The target is a IIA subunit of a PTS sugar transporter from Gammaproteobacteria. Its site combines helices, strands and loops, and presents nonpolar side chains alongside charged ones.

Target sequence: MDNQTTILRETLSPGRIRLNQDASSKKKALEICAAVLAEADDALDQDSILEALIAREKLGSTALEQGIALPHCRVGDCIKPLCALITLREGVDFEARDHQLSNILCALIVPEDSAEEHLDILAAIARLLSEPSNRQDILESASSSELYLKITDSEYYDHGD

The starting design is a helical minibinder of 63 residues: MTEEEKDMVTQILVTLLKFFLDEGDIKSEEQLRSIVYRLLKKIDPSGPPEEEHIERVFRESLQ

Predicted starting complex, target first:
């Protein structure tokens, strides 16, 4: 199993994949992200995570092209990177440069005191979201548990010869 | 990877890593570029993008 798959498996969980969520605005979408991330540890405060996610968005949109947004922030009570993968039934305006609405949210929180030990999770997120077929699988999935097992299997990223 | 997929990878990495540059954990844009290049090689060893590609994404993300 490659390092990117291992770290994705550790950083995400079936419970932090939430499919076909309803959000009427960017703020509502960030509230969902914060709520899901806070479930990982009783020490995490949802309102603190939400406040940090909003603050990060004010510095510049985390929306990318092709319907992806990457909400992220540092959280003082966070002891290891945590990721949430959320799909929205209807896309929300995150002010993407391609003017597409965002319907895949990959939210990441990290501890305040480290950057370098998080590098493999960044590569794992990039590998997951960069391919159109992976994004289509995420959007079409009806089961968080099945999606989790699929995207945390190193063979998923093996295209064969 | 296709060029479009490499562009998306670069956008994801720069967006996330720029946050650490702004926080002071990454000490320079040169260090950030080096990290992006190394991670791209991990994702696709056969063909990381040229420096021009990374620089374009940098300019778009740092505006």
């Amino acid at each position: 199993m490659d390092n990117q798959t291992t770290i994705l498996r550790e950083t995400l969980s079936p419970g932090r994949i939430r499919l076909n969520q309803d959000a009427s605005s960017k703020k509502k979408a960030l509230e969902i992200c914060a709520a899901v991330l806070a479930e990982a540890d009783d020490a995490l405060d949802q309102d603190s995570i939400l406040e940090a996610l909003i603050a990060r968005e004010k510095l510049g949109s985390t929306a990318l092209e092709q319907g992806i947004a990457l909400p992220h922030c540092r959280v003082g009570d966070c002891i290891k990177p945590l990721c949430a993968l959320i799909t929205l039934r209807e896309g929300v305006d995150f002010e993407a440069r391609d003017h597409q609405l965002s319907n895949i949210l990959c939210a990441l929180i990290v501890p305040e005191d480290s950057a370098e030990e998080h590098l493999d999770i960044l590569a794992a997120i990039a590998r997951l979201l960069s391919e159109p077929s992976n994004r289509q699988d995420i959007l079409e999935s009806a089961s968080s548990s099945e999606l989790y097992l699929k995207i945390t299997d190193s063979e998923y990223y093996d295209h064969g010869d | 990877m296709t060029e479009e997929e490499k562009d998306m990878v670069t956008q994801i990495l720069v967006t996330l890593l720029k946050f650490f540059l702004d926080e002071g954990d990454i000490k320079s844009e040169e260090q950030l570029r080096s990290i992006v290049y190394r991670l791209l090689k991990k994702i696709d060893p056969s063909g990381p993008p040229e420096e021009e590609h990374i620089e374009r994404v940098f300019r778009e993300s740092l505006q």

The binder's first helix lies across target Leu64, Leu70, His72, Leu122 and Ala126, while its second meets target Leu119, Ala123 and Arg127. All structures and effects on binding here are computed, not measured. Each variant is made from, and compared with, the best design so far, called the incumbent. Mutated residues always belong to the binder, and the residues they touch to the target.

## Variant 1: Ile12, Leu13 and Leu39

Glutamine goes in place of both Ile12 and Leu39, and glutamate in place of Leu13. Ile12 touches target Leu64, Leu70 and Ala126; Leu13 meets Leu122 and Ala126; Leu39 meets Leu119 and Ala123. Predicted binding is far weaker, and no reliable bound arrangement emerges. Polar groups probably suit this oily surface poorly, though no single mutation can be blamed.

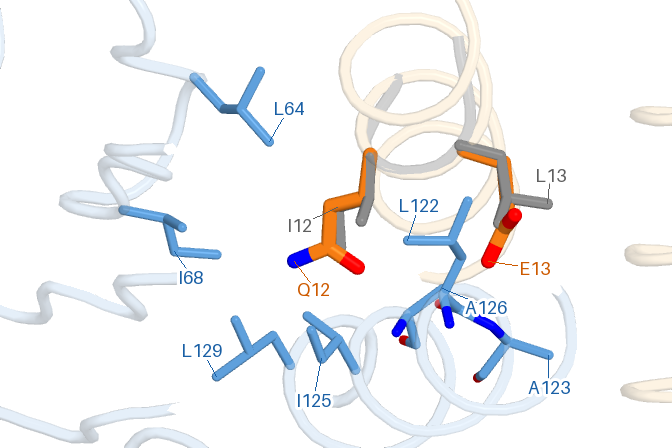
Glutamine 12 and glutamate 13 are overlaid on the earlier pose near target Leu64, Leu122 and Ala126, with old side chains gray, new ones orange and target residues blue. Throughout, dashed lines are the polar contacts of just the one model drawn; a bond that most other predictions lack is treated as absent in the text.

## Variant 2: Ile12

Valine in place of Ile12 trims one carbon from the side chain facing target Leu64, Leu70 and Ala126. The variant scores above the start and becomes the incumbent. Valine keeps those partners and adds Ile125, while binder Gln11 gains a hydrogen bond to the backbone of target Glu65. The shorter side chain may let the helix settle more snugly.

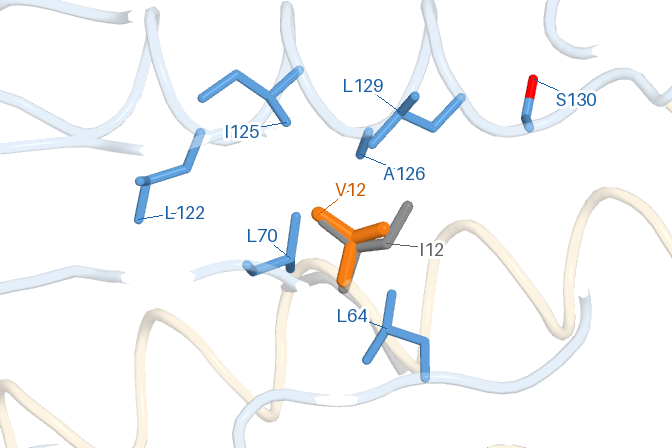
Valine replaces Ile12 beside target Leu64, Leu70, Ile125 and Ala126.

## Variant 3: Ile43

On the second helix, tyrosine stands in place of Ile43, which rests against target Ala123 and Arg127. The modelled interaction gets much weaker. Tyrosine retains only Arg127, suggesting that its ring cannot nestle against the small alanine.

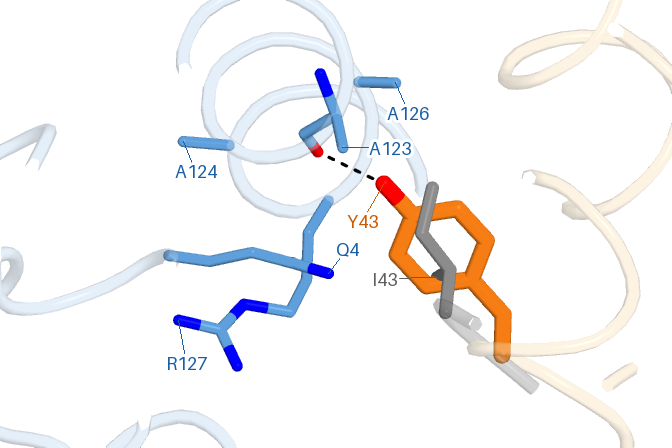
Tyrosine replaces Ile43 near target Ala123 and Arg127.

## Variant 4: Met8, Val12 and Arg38

This variant has tyrosine in place of Met8 and Arg38, and tryptophan in place of Val12. Met8 touches target Gln66, Ile68 and Ser130, Val12 sits among its four nonpolar partners, and Arg38 grazes Leu119. The design scores far below the incumbent. Tryptophan keeps valine's partners and Tyr8 hydrogen-bonds to the backbone of target Glu65, but binder Glu5 and Val9 lose contacts. The combined bulk may displace the start of the helix.

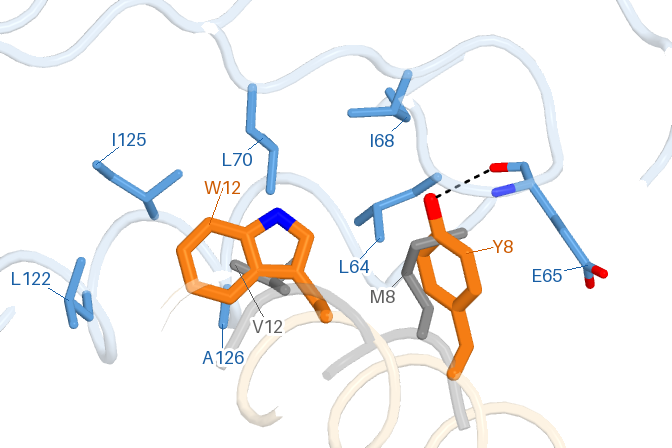
Tryptophan 12 and tyrosine 8 appear with target Leu64, Glu65, Ile68 and Leu70.

## Variant 5: Glu5

Aspartate in place of Glu5 shortens an acidic side chain lying against target Ser130 and Glu131. Predicted binding is essentially unchanged, and Glu5 stays. Aspartate keeps both contacts and still sets one negative charge beside another, which probably explains the tie.

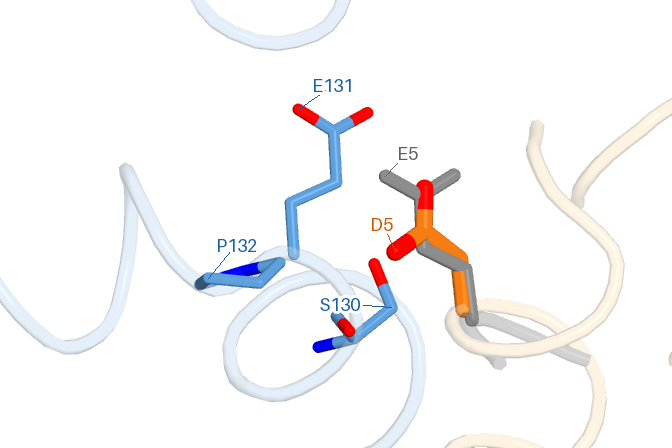
Aspartate replaces Glu5 beside target Ser130, Glu131 and Pro132.

## Variant 6: Phe20

Leucine goes in place of Phe20, whose ring contacts target Arg74, Val110, Ala115 and Leu122. The two designs score about level, so the incumbent stands. Leucine only brushes Arg74 and Ala115, and the contacts do not explain why this loss is tolerated.

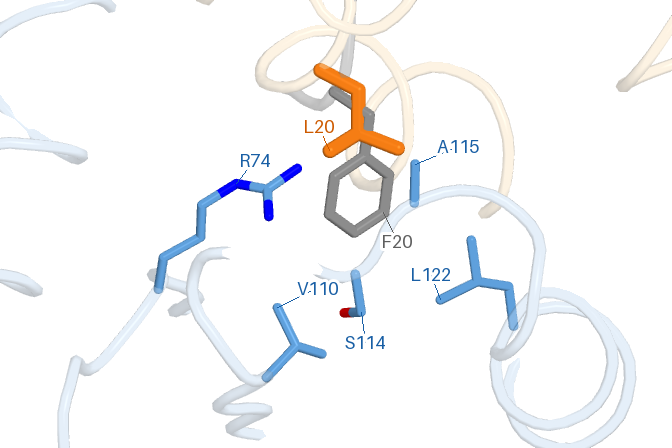
Leucine replaces Phe20 near target Arg74, Val110 and Ala115.

## Variant 7: Phe19

Tryptophan in place of Phe19 enlarges a ring that touches target Arg56, His72, Cys73 and Arg74. This design is predicted to bind far worse. Tryptophan trades Arg56 for Val110 and keeps the rest. That small exchange hardly explains the drop, though the double ring may fit the strand surface awkwardly.

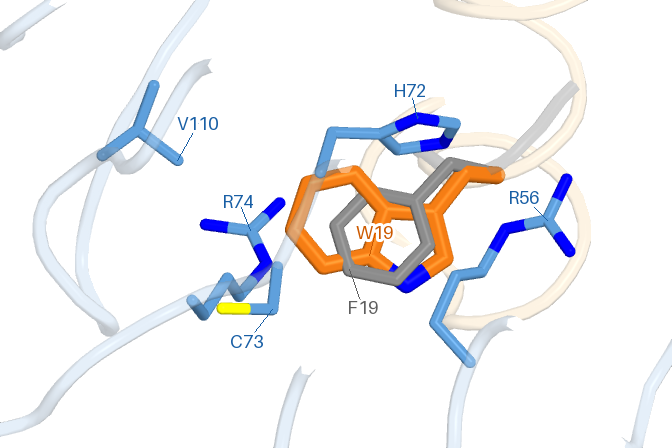
Tryptophan replaces Phe19 among target Arg56, His72, Arg74 and Val110.

## Variant 8: Thr15

Here histidine is in place of Thr15, a neighbour of target Leu64 and Leu70. By the score, the variant is greatly inferior. Histidine reaches only Leu64, so a polar ring seems a poorer match for the leucine pair than compact threonine.

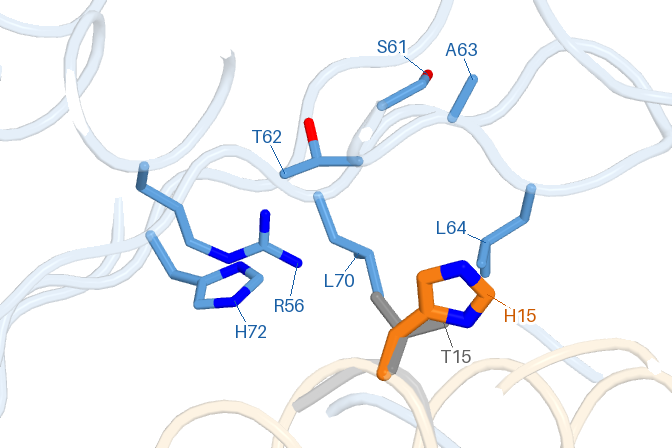
Histidine replaces Thr15 near target Leu64, Leu70 and His72.

## Variant 9: Leu39

Glycine in place of Leu39 removes a second-helix side chain that leans on target Leu119. The modelled interaction gets stronger, and Gly39 joins Val12 in the incumbent. Glycine scarcely reaches Leu119 and Ala123, but binder Lys42 now meets target Leu119, and binder Ile43 meets target Ala126. Although glycine usually destabilizes helices, the freed space may let these neighbours approach.

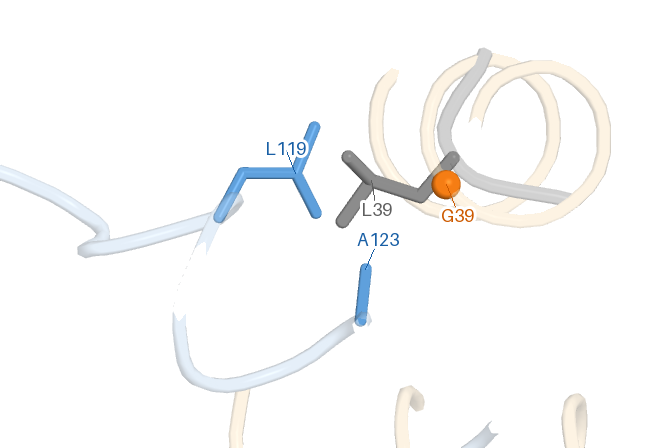
Glycine replaces Leu39 opposite target Leu119 and Ala123.

## Variant 10: Glu4, Asp25 and Ile35

The mutations are glutamine in place of Glu4, serine in place of Asp25 and proline in place of Ile35. Glu4 and Asp25 form salt bridges with target Arg135 and Arg74 respectively, and Ile35 touches Leu119. Predicted binding is weaker. Both bridges vanish, and proline merely skims Glu117 and Leu119. Lost charge pairing or a proline-strained helix could each contribute.

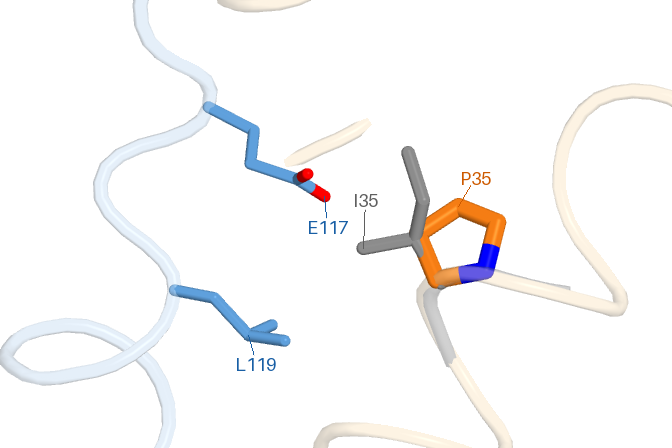
Proline replaces Ile35 near target Glu117 and Leu119.

## Variant 11: Arginine at position 12

Arginine in place of Val12 changes the residue facing target Leu64, Leu70, Ile125 and Ala126. The variant scores far below the incumbent and cannot be placed on the target with confidence. Burying a long, charged side chain in this nonpolar hollow is probably too costly.

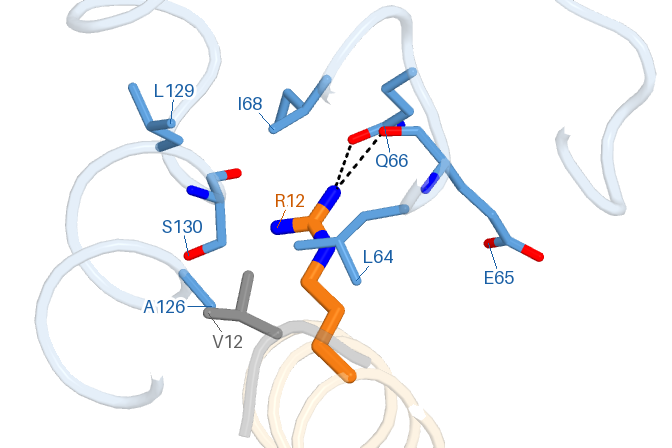
Arginine replaces Val12, shown with target Leu64, Ile68 and Ala126.

## Variant 12: Alanine at position 12

Alanine in place of Val12 puts a lone methyl group in the same hollow. The design is predicted to bind worse. Of valine's partners only target Ala126 remains, implying that alanine is too small to fill the space.

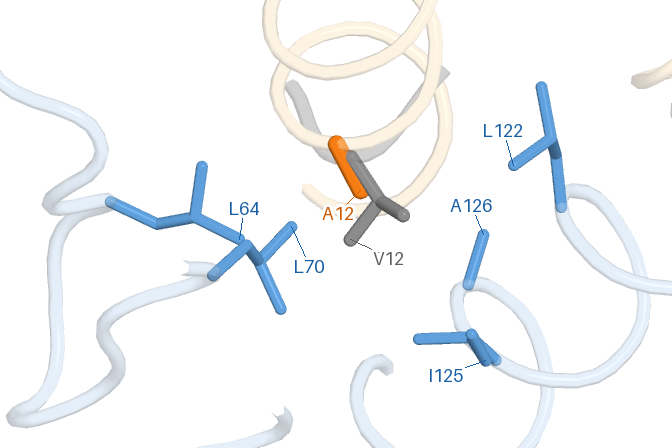
Alanine replaces Val12 amid target Leu64, Leu70, Ile125 and Ala126.

## Variant 13: Leu16

Tyrosine goes in place of Leu16, which lies on target Leu70, His72 and Leu122. The modelled interaction gets far weaker. Tyrosine swaps Leu70 for Leu108, and binder Val12 loses target Leu64 and Leu70. The longer side chain may lever the helix out of its seat.

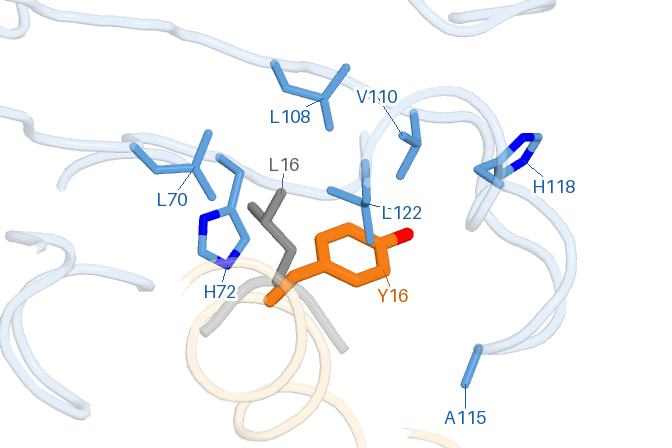
Tyrosine replaces Leu16 near target Leu70, His72, Leu108 and Leu122.

## Variant 14: Val14, Leu16 and Glu51

This variant carries alanine in place of Val14, phenylalanine in place of Leu16 and lysine in place of Glu51. Only Leu16 has steady target partners, again Leu70, His72 and Leu122. The result is inferior by the score, even though phenylalanine keeps these and adds Leu108 and Ile125. Crowding by the ring would agree with the tyrosine result, but the other mutations may contribute.

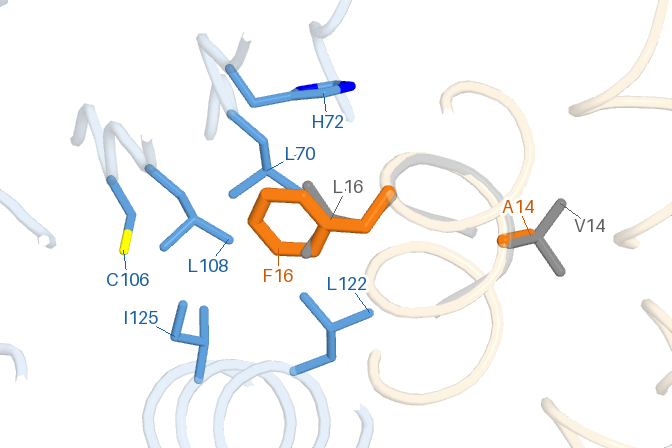
Phenylalanine 16 and alanine 14 appear with target Leu70, Leu108 and Ile125.

## Variant 15: Glu4, Leu17 and Phe20

Alanine in place of Glu4 comes with tyrosine in place of Leu17 and leucine in place of Phe20. In the incumbent, Glu4 pairs with target Arg135, Leu17 touches Glu117 and Leu122, and Phe20 touches Arg74, Val110, Glu117 and His118. Predicted binding is much weaker. The salt bridge disappears, Tyr17 moves onto Leu119, and Leu20 makes only glancing contact. Since Leu20 alone is neutral in variant 6, suspicion falls on the other mutations or the combination.

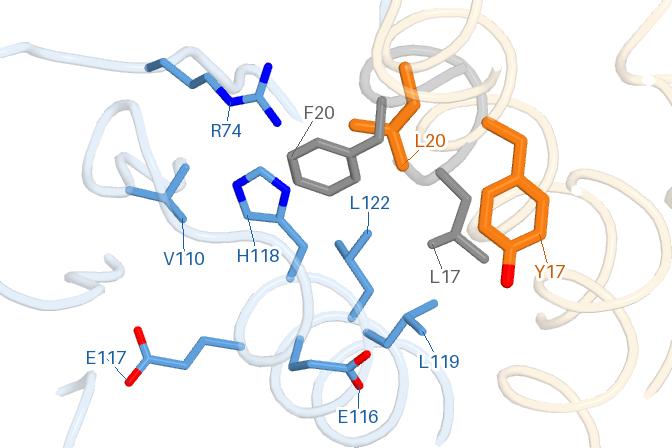
Leucine 20 and tyrosine 17 appear with target Arg74, His118 and Leu119.

## Variant 16: Tyrosine at position 12

Tyrosine in place of Val12 brings a ring to the hollow formed by target Leu64, Leu70, Ile125 and Ala126. It scores far below valine. The side chain leaves Leu70 and Ile125 for Ile68, Leu129 and Ser130, apparently too large to sit where valine does.

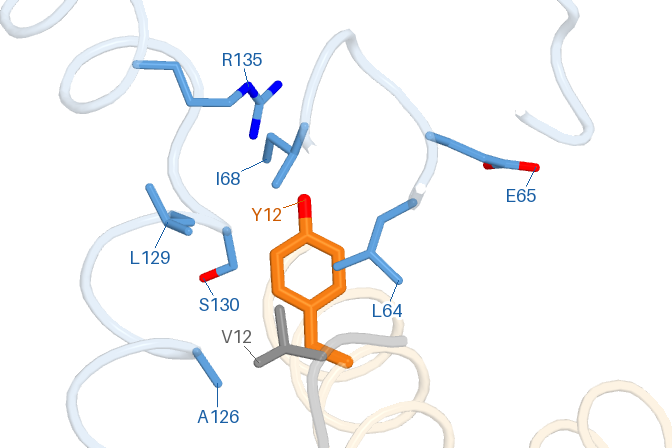
Tyrosine replaces Val12 near target Leu64, Ile68, Leu129 and Ser130.

## Variant 17: Ile43

Threonine stands in place of Ile43, which now touches target Ala123, Ala126 and Arg127. The variant is predicted to bind much worse. Only the Ala123 contact survives, probably because threonine, though branched like isoleucine, offers less nonpolar surface.

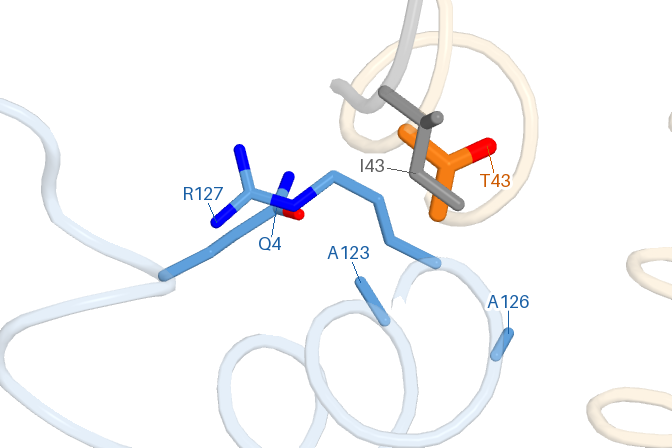
Threonine replaces Ile43 beside target Ala123, Ala126 and Arg127.

## Variant 18: Leu21, Glu51 and Ile54

Isoleucine goes in place of Leu21, lysine in place of Glu51 and valine in place of Ile54. None of the old residues steadily touches the target. The variant scores above the incumbent and succeeds it. The new residues also lack steady contacts, but binder Phe19, Phe20 and Glu23 gain target Val110, Leu122 and Arg74 respectively, while some other first-helix contacts lapse. An indirect shift in the binder's packing is plausible, with no single mutation isolated.

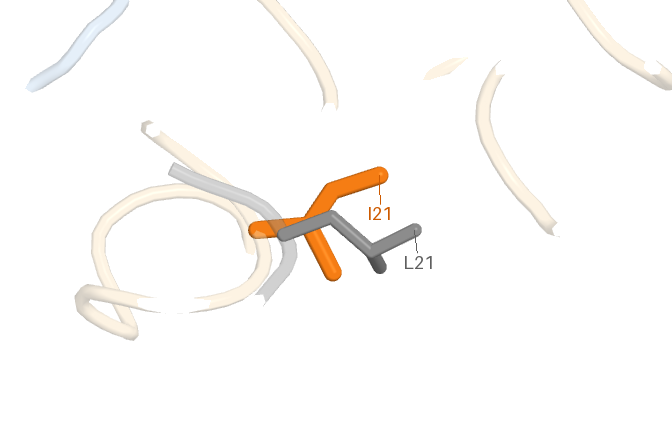
Isoleucine replaces Leu21, with no target residue near enough to draw.

## What the predictions favor

The best design combines Val12, Ile21, Gly39, Lys51 and Val54. It is predicted to bind far better than the start, with a confidently modelled interface.

Final sequence: MTEEEKDMVTQVLVTLLKFFIDEGDIKSEEQLRSIVYRGLKKIDPSGPPEKEHVERVFRESLQ

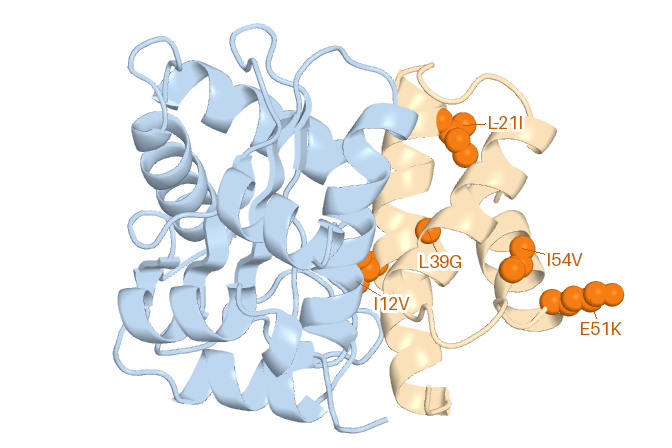
The final complex shows the target in pale blue and the binder in pale orange, with side chains changed from the start as orange spheres.

The predictions favor a first helix whose side chains closely match the space available. Binder position 12 prefers a small, branched, nonpolar residue, with compact threonine at 15, leucine at 16 and phenylalanine at 19. Position 20 tolerates leucine, at least as a lone change. On the second helix, isoleucine at 43 and glycine at 39 are preferred.

At the edges, binder Glu4 and Asp25 pair with target Arg135 and Arg74 and seem worth keeping, although neither is tested alone. The predictions disfavor arginine or too little bulk at 12, threonine at 43, a larger ring at 19, and new rings at 12, 15, 16 or 43.